# Reading a nanobody interface, one substitution at a time

The target is a secretion system C-terminal sorting domain-containing protein from the Chryseobacterium group, and the sequence shown may be only one domain of it. The binder is a nanobody, a single antibody domain that reaches its target mainly through three loops, CDR1, CDR2 and CDR3.

Target sequence: MAVSDVNKVSFKYYPNPVKDILTLSSSEKVNSISIYNVAGQLIKSNKDANTIDMSTLSTGIYLIKTNIGSEIQTFKVIKK

Starting nanobody: EVQLVESGGGLVQAGGSLRLSCVASGITDPLIFLAWYRQPPGNERDWVATIIDDYTFYADSVKGRFTVSRDNAKNTLYLQMNSLEPEDTATYYCWDLERNIWGQGTLVTVSS

In silico complex, binder last:
Amino acid sequence: MAVSDVNKVSFKYYPNPVKDILTLSSSEKVNSISIYNVAGQLIKSNKDANTIDMSTLSTGIYLIKTNIGSEIQTFKVIKK
Amino acid sequence: EVQLVESGGGLVQAGGSLRLSCVASGITDPLIFLAWYRQPPGNERDWVATIIDDYTFYADSVKGRFTVSRDNAKNTLYLQMNSLEPEDTATYYCWDLERNIWGQGTLVTVSS
């Protein structure tokens, strides 16, 4: 099971592993979701949405940065 | 504010080994997403290795020769470099991917 780390603002993300769509769930507004590869390169981002489409990405581990409320949260997901 | 300081660089003969250290200070939360980059003279920074929790990832050019690890008690990231080649000559940087903070670098020169 992938590590779920909630540092400051409580939120959940699913599914993990993810095949197509990654969804964030929080009582605070999700302002953005950004996907980085393991080399730290930005792959994809969105604004004002709690989902992001990962269907075109290769299998592997990705770093997700998300702005929720006024906080930036970071976690890893496994893309299958 | 997190600060990263690399050390352990120097001059080494081809085929030799070095271990680089990156010491973090100013830590308020665990450092989970850490990487090594290098900048060869006159070139852009190239990715070397990343450690995320217990998972490690390597650029093809260093796989099997370099090992990234960390010691959480010392807040230190390591890069063990074996079988060094002249093309490994570069300034090596550690990078906190989460906070987008870079160290100032340590120079590694590999002579033939």
């Amino acid at each position: 099971m992938a590590v779920s780390d909630v540092n400051k603002v409580s939120f959940k993300y699913y599914p993990n592993p993810v095949k197509d769509i990654l969804t964030l769930s929080s009582s605070e507004k999700v302002n953005s979701i950004s996907i980085y590869n393991v080399a730290g390169q930005l792959i994809k981002s969105n604004k004002d949405a709690n989902t992001i489409d990962m269907s075109t990405l290769s299998t592997g581990i990705y770093l997700i940065k998300t702005n929720i409320g006024s906080e930036i949260q970071t976690f890893k997901v496994i893309k299958k | 504010e997190v600060q990263l300081v690399e050390s352990g660089g120097g001059l080494v003969q081809a085929g030799g080994s070095l271990r680089l250290s990156c010491v973090a200070s100013g830590i308020t939360d665990p450092l989970i997403f850490l990487a090594w980059y290098r900048q060869p003279p006159g070139n852009e920074r190239d990715w070397v290795a990343t450690i995320i929790d217990d998972y490690t990832f390597y650029a093809d050019s260093v796989k099997g020769r370099f090992t990234v690890s960390r010691d959480n008690a010392k807040n230190t990231l390591y890069l063990q470099m074996n079988s060094l080649e002249p093309e490994d000559t570069a300034t090596y940087y550690c990078w906190d991917l989460e906070r987008n903070i870079w160290g100032q670098g340590t120079l590694v020169t590999v002579s033939s």

Residues are counted sequentially along each chain as shown, not by an antibody numbering scheme.

## The site and the starting interface

The structures here are predictions, and so is every statement about binding; nothing was measured.

The site combines strand residues of the target (Tyr36, Ile61, Leu63, Ile64, Lys65, Ile72, Thr74, Phe75 and Lys76) with a short loop, Val38 to Gly40. Much of it is hydrophobic, but two lysines, Lys65 and Lys76, offer positive charge.

In the starting model, binder Phe33 in CDR1 lies against target Leu63, Thr74 and Phe75. From CDR2, Thr50 hydrogen-bonds to the backbone of Val38 and also touches its side chain, Asp53 forms a salt bridge with Lys76, Tyr55 covers Ile61 and Lys76, and Phe57 covers Val38 and Ile61. From CDR3, Trp95 rests on Gly40, Leu97 on Leu63, and Glu98 on Thr74; the backbones of 97 and 98 both hydrogen-bond to Lys65. Two framework residues complete the picture: Tyr37 hydrogen-bonds to the backbone of Ala39, and Trp47 sits against Val38 and Ala39.

Each variant below is built on the best design so far, called the reference, and compared with it.

## CDR2 and CDR1 over the strands

The first variant is p.Ile52Leu, in CDR2. Predicted affinity falls, and the reference stays as it is. Ile52 makes only slight contact with target Val38, Ile61 and Lys76. Leu52 settles against Leu63 instead, but the whole pose shifts: Phe33 loses Thr74, Thr50 loses its packing on Val38, and Leu97 loses Leu63. Leucine is as greasy as isoleucine but branches at a different point, so shape, rather than polarity, is the likelier cause.

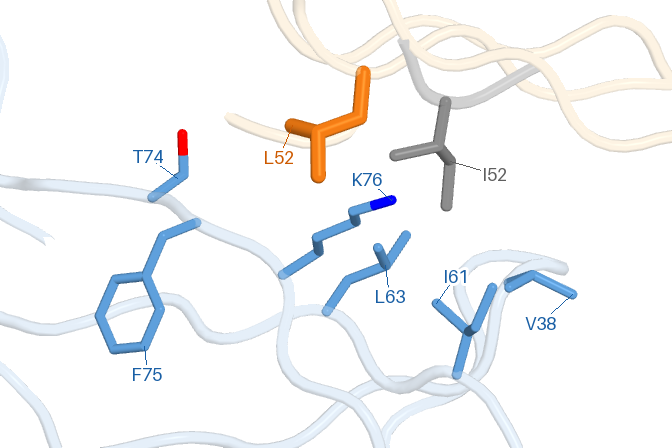
Close-up of p.Ile52Leu, with the old side chain in gray, the new one in orange, and target residues Val38, Ile61, Leu63, Thr74, Phe75 and Lys76 in blue. In every panel, a dashed line is a polar contact in that particular model; the text counts only contacts that most of the models share.

The next variant, p.Phe33Tyr + p.Asp53Tyr + p.Asn100His, touches all three loops. The modelled interface deteriorates sharply, and the reference is kept. Beforehand, Phe33 covers Leu63, Thr74 and Phe75, Asp53 pairs with Lys76, and Asn100 has no steady contact with the target. Afterwards the prediction does not settle on a trustworthy placement, so there are no new contacts to interpret. Nor can the loss be assigned to any one of the three.

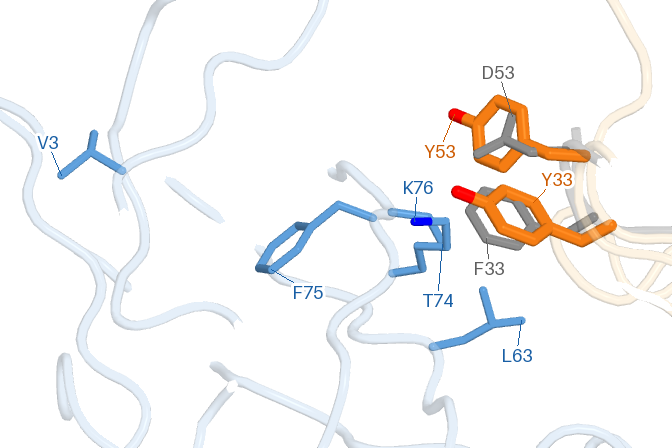
Close-up of p.Phe33Tyr and p.Asp53Tyr, with target residues Val3, Leu63, Thr74, Phe75 and Lys76 drawn.

## The CDR3 tip beside Lys65 and Thr74

The variant p.Glu98Thr shortens a CDR3 side chain and removes its negative charge. Predicted binding is about level with the reference, which is not replaced. Glu98 lies on target Thr74 while its backbone hydrogen-bonds to Lys65. Thr98 keeps the Thr74 contact and adds a hydrogen bond to that residue, but the backbone bond to Lys65 is no longer seen. Asp53 also gains packing on Lys76. One polar contact replacing another may explain the even result.

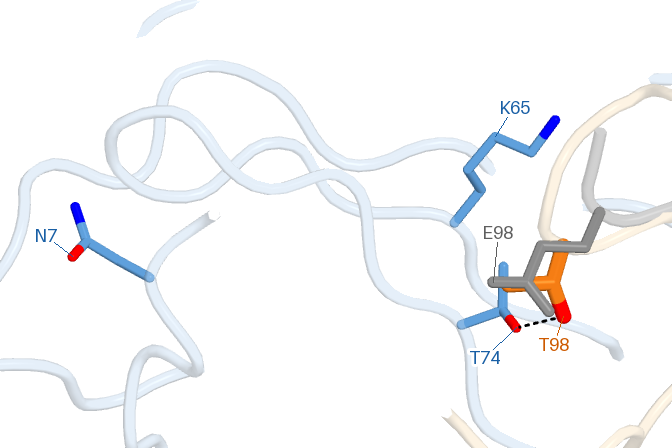
Close-up of p.Glu98Thr, with target residues Asn7, Lys65 and Thr74 drawn.

In p.Asp54Gly + p.Phe57Leu + p.Glu98Lys, two CDR2 substitutions join one in CDR3. Predicted affinity drops steeply, and the reference remains in place. Asp54 has no steady target contact to lose, whereas Phe57 covers Val38 and Ile61, and Glu98 contacts Lys65 and Thr74. No reliable pose emerges for the variant, so its contacts cannot show which change matters.

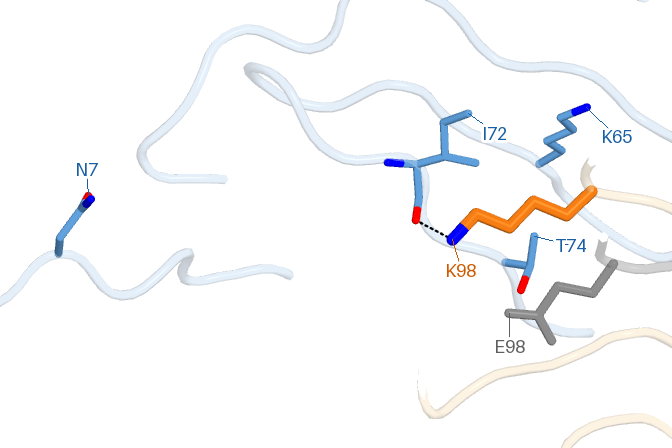
Close-up of p.Glu98Lys within this variant, with target residues Asn7, Lys65, Ile72 and Thr74 drawn.

The variant p.Glu98Lys tests that CDR3 substitution alone. Predicted binding is stronger, and this design becomes the new reference. Lys98 keeps the backbone hydrogen bond to Lys65 and the contact with Thr74, and now also covers target Ile72; nearby, Leu97 gains Tyr36. A plausible reason is that lysine's long hydrocarbon stem gives Ile72 more cover. The result also suggests that the previous variant's loss involves Asp54Gly, Phe57Leu or the combination, not Glu98Lys by itself.

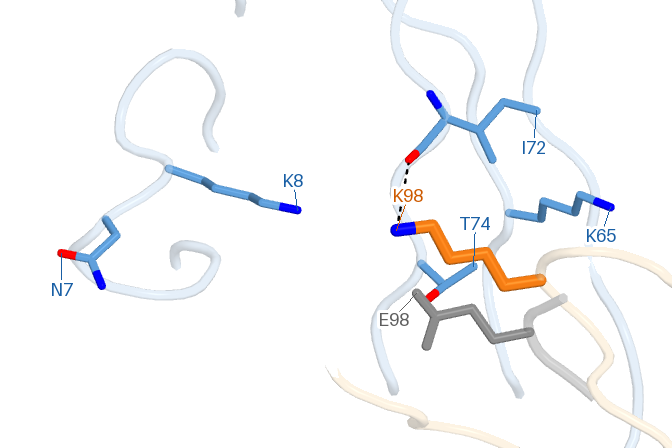
Close-up of p.Glu98Lys, with target residues Asn7, Lys8, Lys65, Ile72 and Thr74 drawn.

One position earlier in CDR3, p.Leu97Lys exchanges a hydrophobic side chain for a charged one. The modelled interface deteriorates badly, and the reference does not change. Leu97 had been resting on Tyr36, Leu63 and Lys65, with a backbone hydrogen bond to Lys65. With Lys97, the model gives no dependable pose. A positive charge is probably a poor fit for a spot lined by hydrophobic residues and another lysine.

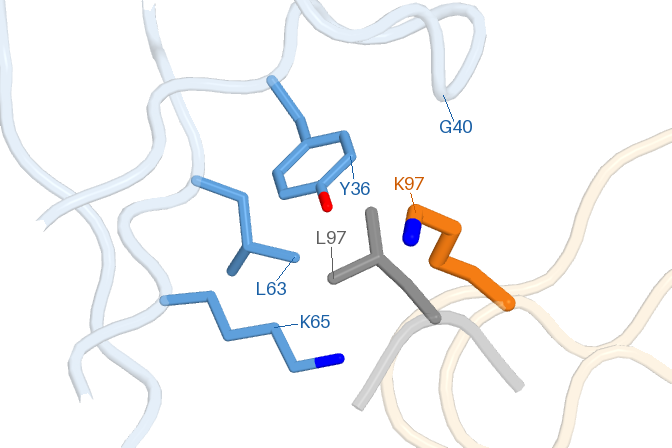
Close-up of p.Leu97Lys, with target residues Tyr36, Gly40, Leu63 and Lys65 drawn.

## CDR2 beside Lys76, and the floor of CDR1

The variant p.Tyr55Phe removes a single hydroxyl group in CDR2. Predicted affinity is essentially unchanged, and the reference carries on. Both Tyr55 and Phe55 lie against target Ile61 and Lys76. The ring therefore seems to do the work here, with the hydroxyl adding little.

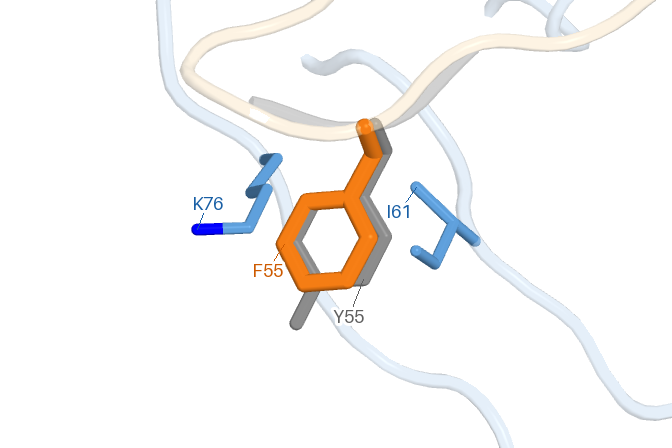
Close-up of p.Tyr55Phe, with target residues Ile61 and Lys76 drawn.

The variant p.Ile32Lys + p.Phe33Ile + p.Ile52Val changes two neighbours in CDR1 and one residue in CDR2. The modelled interface improves, and all three substitutions pass into the new reference. Position 32 touches the target only lightly before and after. Phe33, which in this reference covers Val38, Gly40 and Leu63, gives way to Ile33, which covers Leu63 alone. Position 52 exchanges Val38 for Leu63 and keeps Lys76, while Thr50 loses its packing on Val38. The tally of contacts does not grow, so it does not explain the gain, and the three substitutions must share the credit for now.

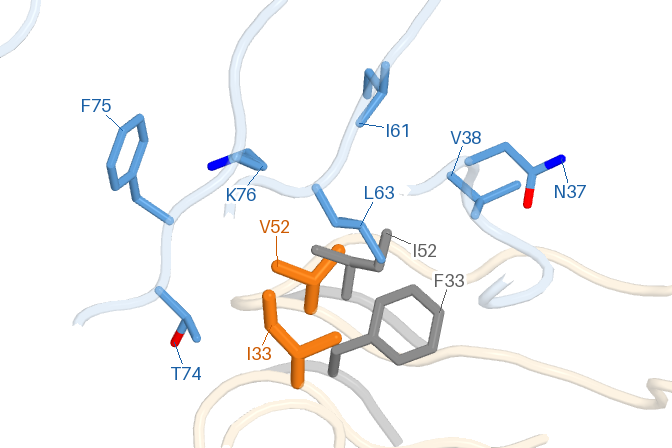
Close-up of p.Phe33Ile and p.Ile52Val, with target residues Asn37, Val38, Ile61, Leu63, Thr74, Phe75 and Lys76 drawn.

## Charge and bulk along CDR3

The variant p.Asp53Glu + p.Leu97Met + p.Lys98Arg makes three conservative exchanges. Predicted binding neither rises nor falls appreciably, and the reference stands. Glu53 keeps the salt bridge with target Lys76 and also packs on it. Met97 retains Tyr36, Leu63 and the backbone bond to Lys65, and adds Thr74. Arg98 keeps Ile72 and Thr74 and gains a salt bridge with Glu71, but loses its backbone bond to Lys65. Ile33 also picks up Thr74 and Phe75. These extra contacts bring no predicted benefit, perhaps because each exchange largely preserves the chemistry already there.

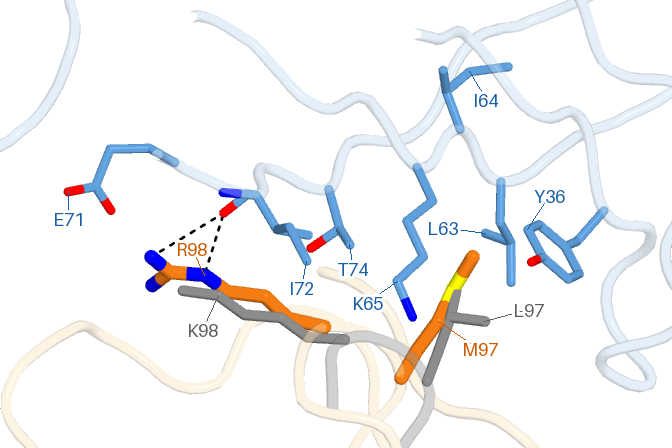
Close-up of p.Lys98Arg and p.Leu97Met, with target residues Tyr36, Leu63, Ile64, Lys65, Glu71, Ile72 and Thr74 drawn.

Near the end of CDR3, p.Asn100Tyr introduces a large aromatic ring. Predicted affinity falls a long way, and the substitution is not carried forward. Asn100 and Tyr100 alike make only a glancing contact with target Lys65. The contacts leave this large loss unexplained; the added bulk may disturb the loop itself, but the model does not show that directly.

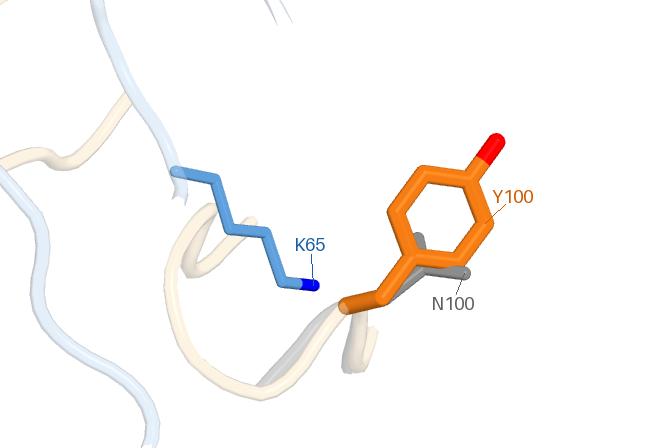
Close-up of p.Asn100Tyr, with target residue Lys65 drawn.

## Returning to CDR2, then across the loops

The variant p.Val52Ile restores the starting residue at position 52 while leaving the other accepted substitutions in place. Predicted binding is weaker, and Val52 remains in the reference. Both side chains rest on target Leu63 and Lys76. Leu97 gains contact with Lys65 and Thr74, while Asp53 loses its salt bridge with Lys76. The smaller valine may simply fit better here. The comparison also suggests that Ile52Val contributes to the earlier three-part gain, without settling what the CDR1 changes do.

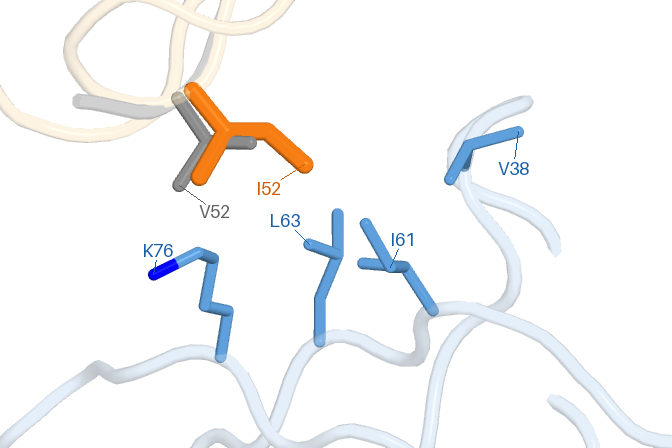
Close-up of p.Val52Ile, with target residues Val38, Ile61, Leu63 and Lys76 drawn.

The variant p.Lys32Thr + p.Trp95Leu + p.Lys98Asp changes one residue in CDR1 and two in CDR3. The modelled interface deteriorates severely, leaving the reference untouched. Lys32 barely meets Thr74, but Trp95 covers Gly40, and Lys98 spans Ile72 and Thr74 with hydrogen bonds to Lys65 and the backbone of Ile72. No placement of the variant can be trusted. Losing the large ring at 95 and the long side chain at 98 could each hurt, but this variant cannot separate them.

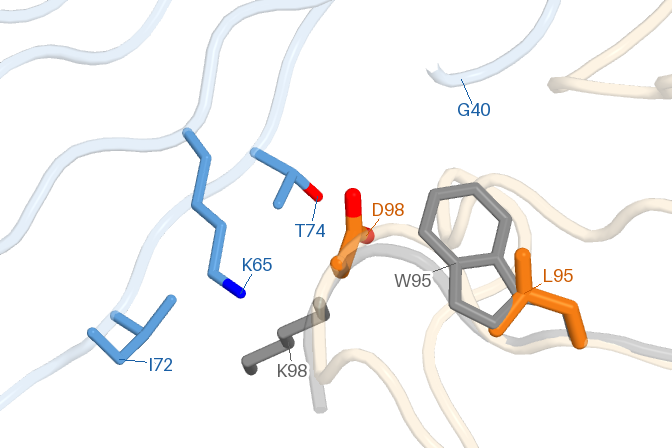
Close-up of p.Lys98Asp and p.Trp95Leu, with the variant laid onto the earlier design's pose and target residues Gly40, Lys65, Ile72 and Thr74 drawn.

In p.Tyr55Phe + p.Phe57Tyr + p.Leu97Ile, two CDR2 rings and one CDR3 side chain change. Predicted affinity falls, so the reference is retained. Phe55 keeps target Lys76 but loses Ile61, while Tyr57 still covers Val38 and Ile61. Ile97 has only light contact with Gly40, Leu63 and Lys65, and its backbone bond to Lys65 disappears. Thr50 regains Val38, but the salt bridge from Asp53 to Lys76 is lost. The weakened contact at 97 is the clearest change, though the blame cannot be pinned there.

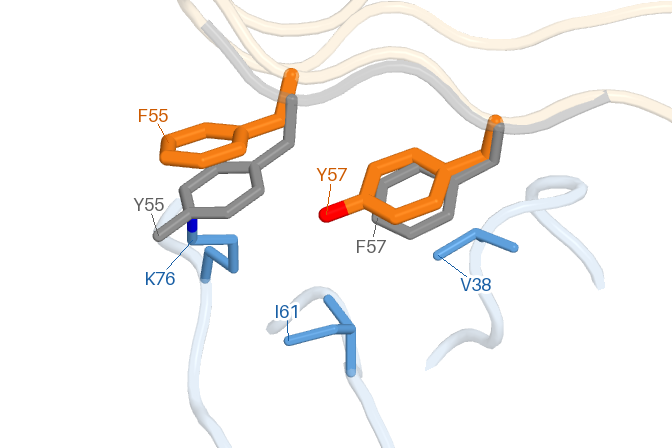
Close-up of p.Phe57Tyr and p.Tyr55Phe, with target residues Val38, Ile61 and Lys76 drawn.

## The centre of CDR3

The variant p.Leu97Phe puts an aromatic ring in place of leucine. Predicted binding is stronger, and Phe97 enters the reference. Leu97 covers target Tyr36 and Leu63; Phe97 covers both and extends to Ile64, Lys65 and Thr74, keeping the backbone hydrogen bond to Lys65. The larger hydrophobic surface probably accounts for the gain.

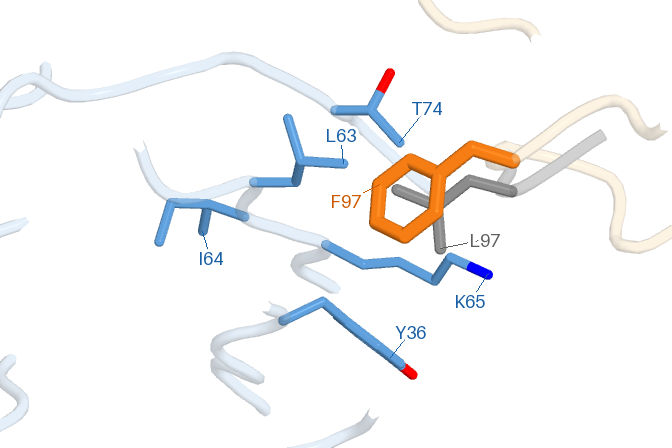
Close-up of p.Leu97Phe, with target residues Tyr36, Leu63, Ile64, Lys65 and Thr74 drawn.

## CDR2 at the Val38 loop, and its surroundings

The variant p.Thr50Asn keeps a polar side chain at the start of CDR2. Predicted affinity falls steeply, and Thr50 stays. Both residues hydrogen-bond to the backbone of target Val38, so the listed contacts do not account for the loss. Asparagine's different size and shape may matter in ways they do not capture.

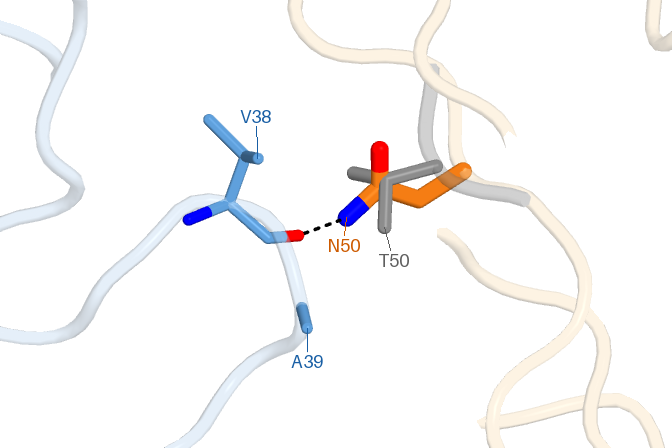
Close-up of p.Thr50Asn, with target residues Val38 and Ala39 drawn.

In CDR1, p.Asp29Glu lengthens an acidic side chain. The modelled interface holds steady, and the reference is unchanged. Neither residue has a steady contact with the target, and the charge is the same, which fits the flat result.

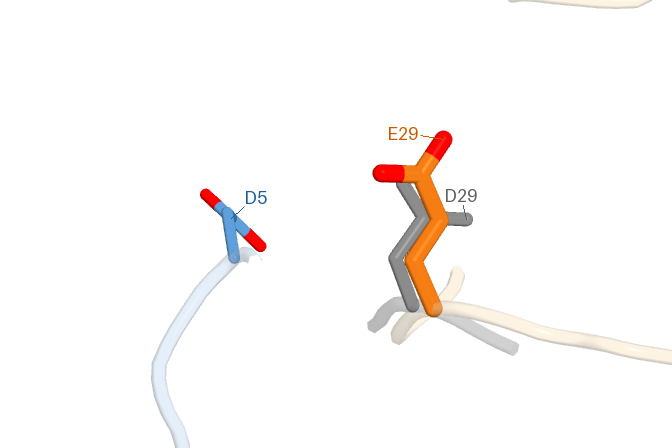
Close-up of p.Asp29Glu, with target residue Asp5 drawn.

The variant p.Asp53Tyr trades a negative charge in CDR2 for an aromatic ring. Predicted binding is much the same, and Asp53 is retained. The salt bridge with target Lys76 goes, but Tyr53 packs on that same lysine, which may compensate. This also suggests that Asp53Tyr alone does not explain the early triple variant's collapse, although the surrounding design has since changed.

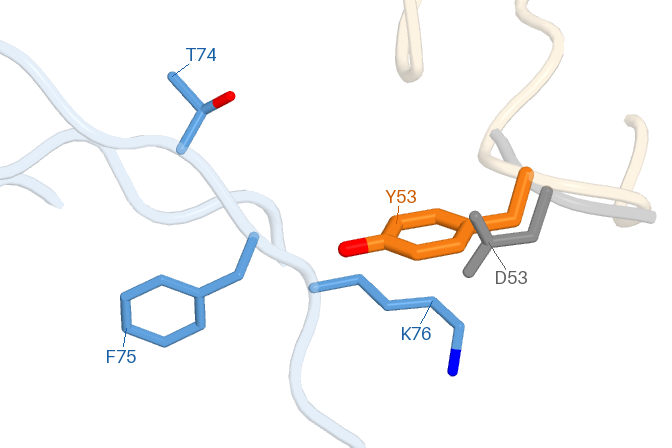
Close-up of p.Asp53Tyr, with target residues Thr74, Phe75 and Lys76 drawn.

The variant p.Thr50Ile makes position 50 wholly hydrophobic. Predicted affinity falls, and threonine keeps its place. Ile50 packs on target Val38 but cannot make the side-chain hydrogen bond to that residue's backbone. Losing the bond may contribute, yet Asn50 kept it and fared worse still, so the bond is not the whole story.

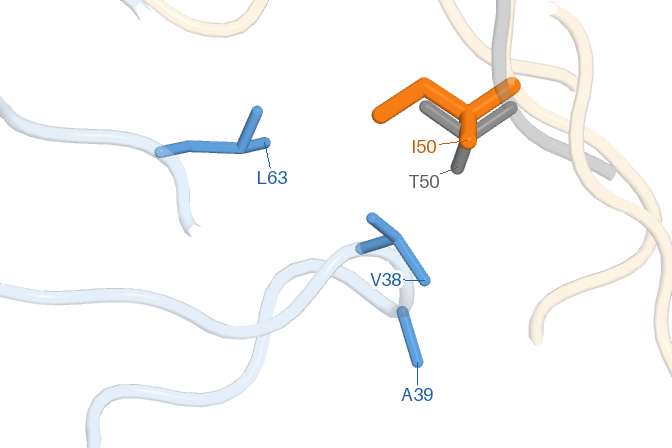
Close-up of p.Thr50Ile, with target residues Val38, Ala39 and Leu63 drawn.

## The final design

The best design overall is the reference that carries p.Ile32Lys + p.Phe33Ile + p.Ile52Val + p.Leu97Phe + p.Glu98Lys relative to the start. Its predicted binding is far stronger than the starting design's, and its modelled interface is confident.

Final nanobody: EVQLVESGGGLVQAGGSLRLSCVASGITDPLKILAWYRQPPGNERDWVATIVDDYTFYADSVKGRFTVSRDNAKNTLYLQMNSLEPEDTATYYCWDFKRNIWGQGTLVTVSS

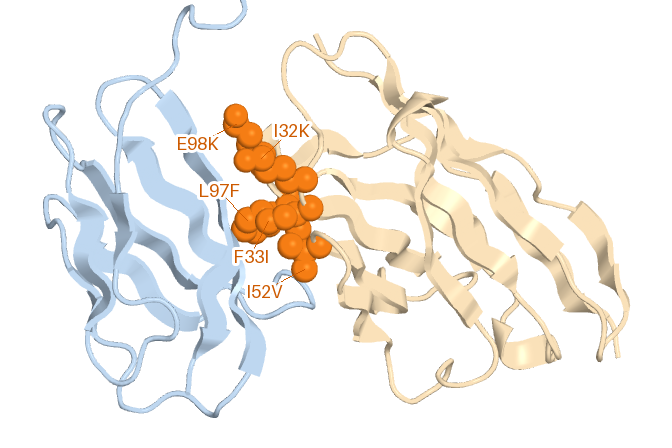
The whole final complex, with the target in pale blue, the binder in pale orange, and the side chains that differ from the start as orange spheres.

## What this target wants from a binder

The predictions favor a broad hydrophobic side chain at the centre of CDR3. At position 97, phenylalanine reaches from target Tyr36 to Thr74 and outranks leucine, while lysine does very badly. Methionine appears tolerable and isoleucine doubtful, but both were tried only alongside other substitutions. Next door, at 98, a long side chain that can cover Ile72 and Thr74 looks best: lysine surpasses glutamate, threonine merely matches glutamate, and arginine is acceptable in combination. Aspartate there appears only in a failed combination, so its own effect is unknown.

In CDR2, the predictions favor threonine at 50, since both asparagine and isoleucine weaken binding, and compact valine at 52. Position 53 is more forgiving: aspartate's salt bridge with Lys76 can give way to tyrosine's packing, so charge is useful there but not essential. An aromatic ring suits position 55, with or without its hydroxyl. Phe57 covers Val38 and Ile61 and is sensibly kept, though its replacements were never tested alone.

Isoleucine at 33 and lysine at 32 belong to a successful combination, but their separate effects remain open. Trp95, against Gly40, was changed only in a combination that failed, and the framework contacts of Tyr37 and Trp47 with the Val38–Ala39 loop were never varied; keeping all three is the cautious choice. The predictions advise against a positive charge at 97 and a bulky ring at 100, even though position 100 hardly meets the target. That last case is a useful reminder that a residue can matter to a design without making much contact itself.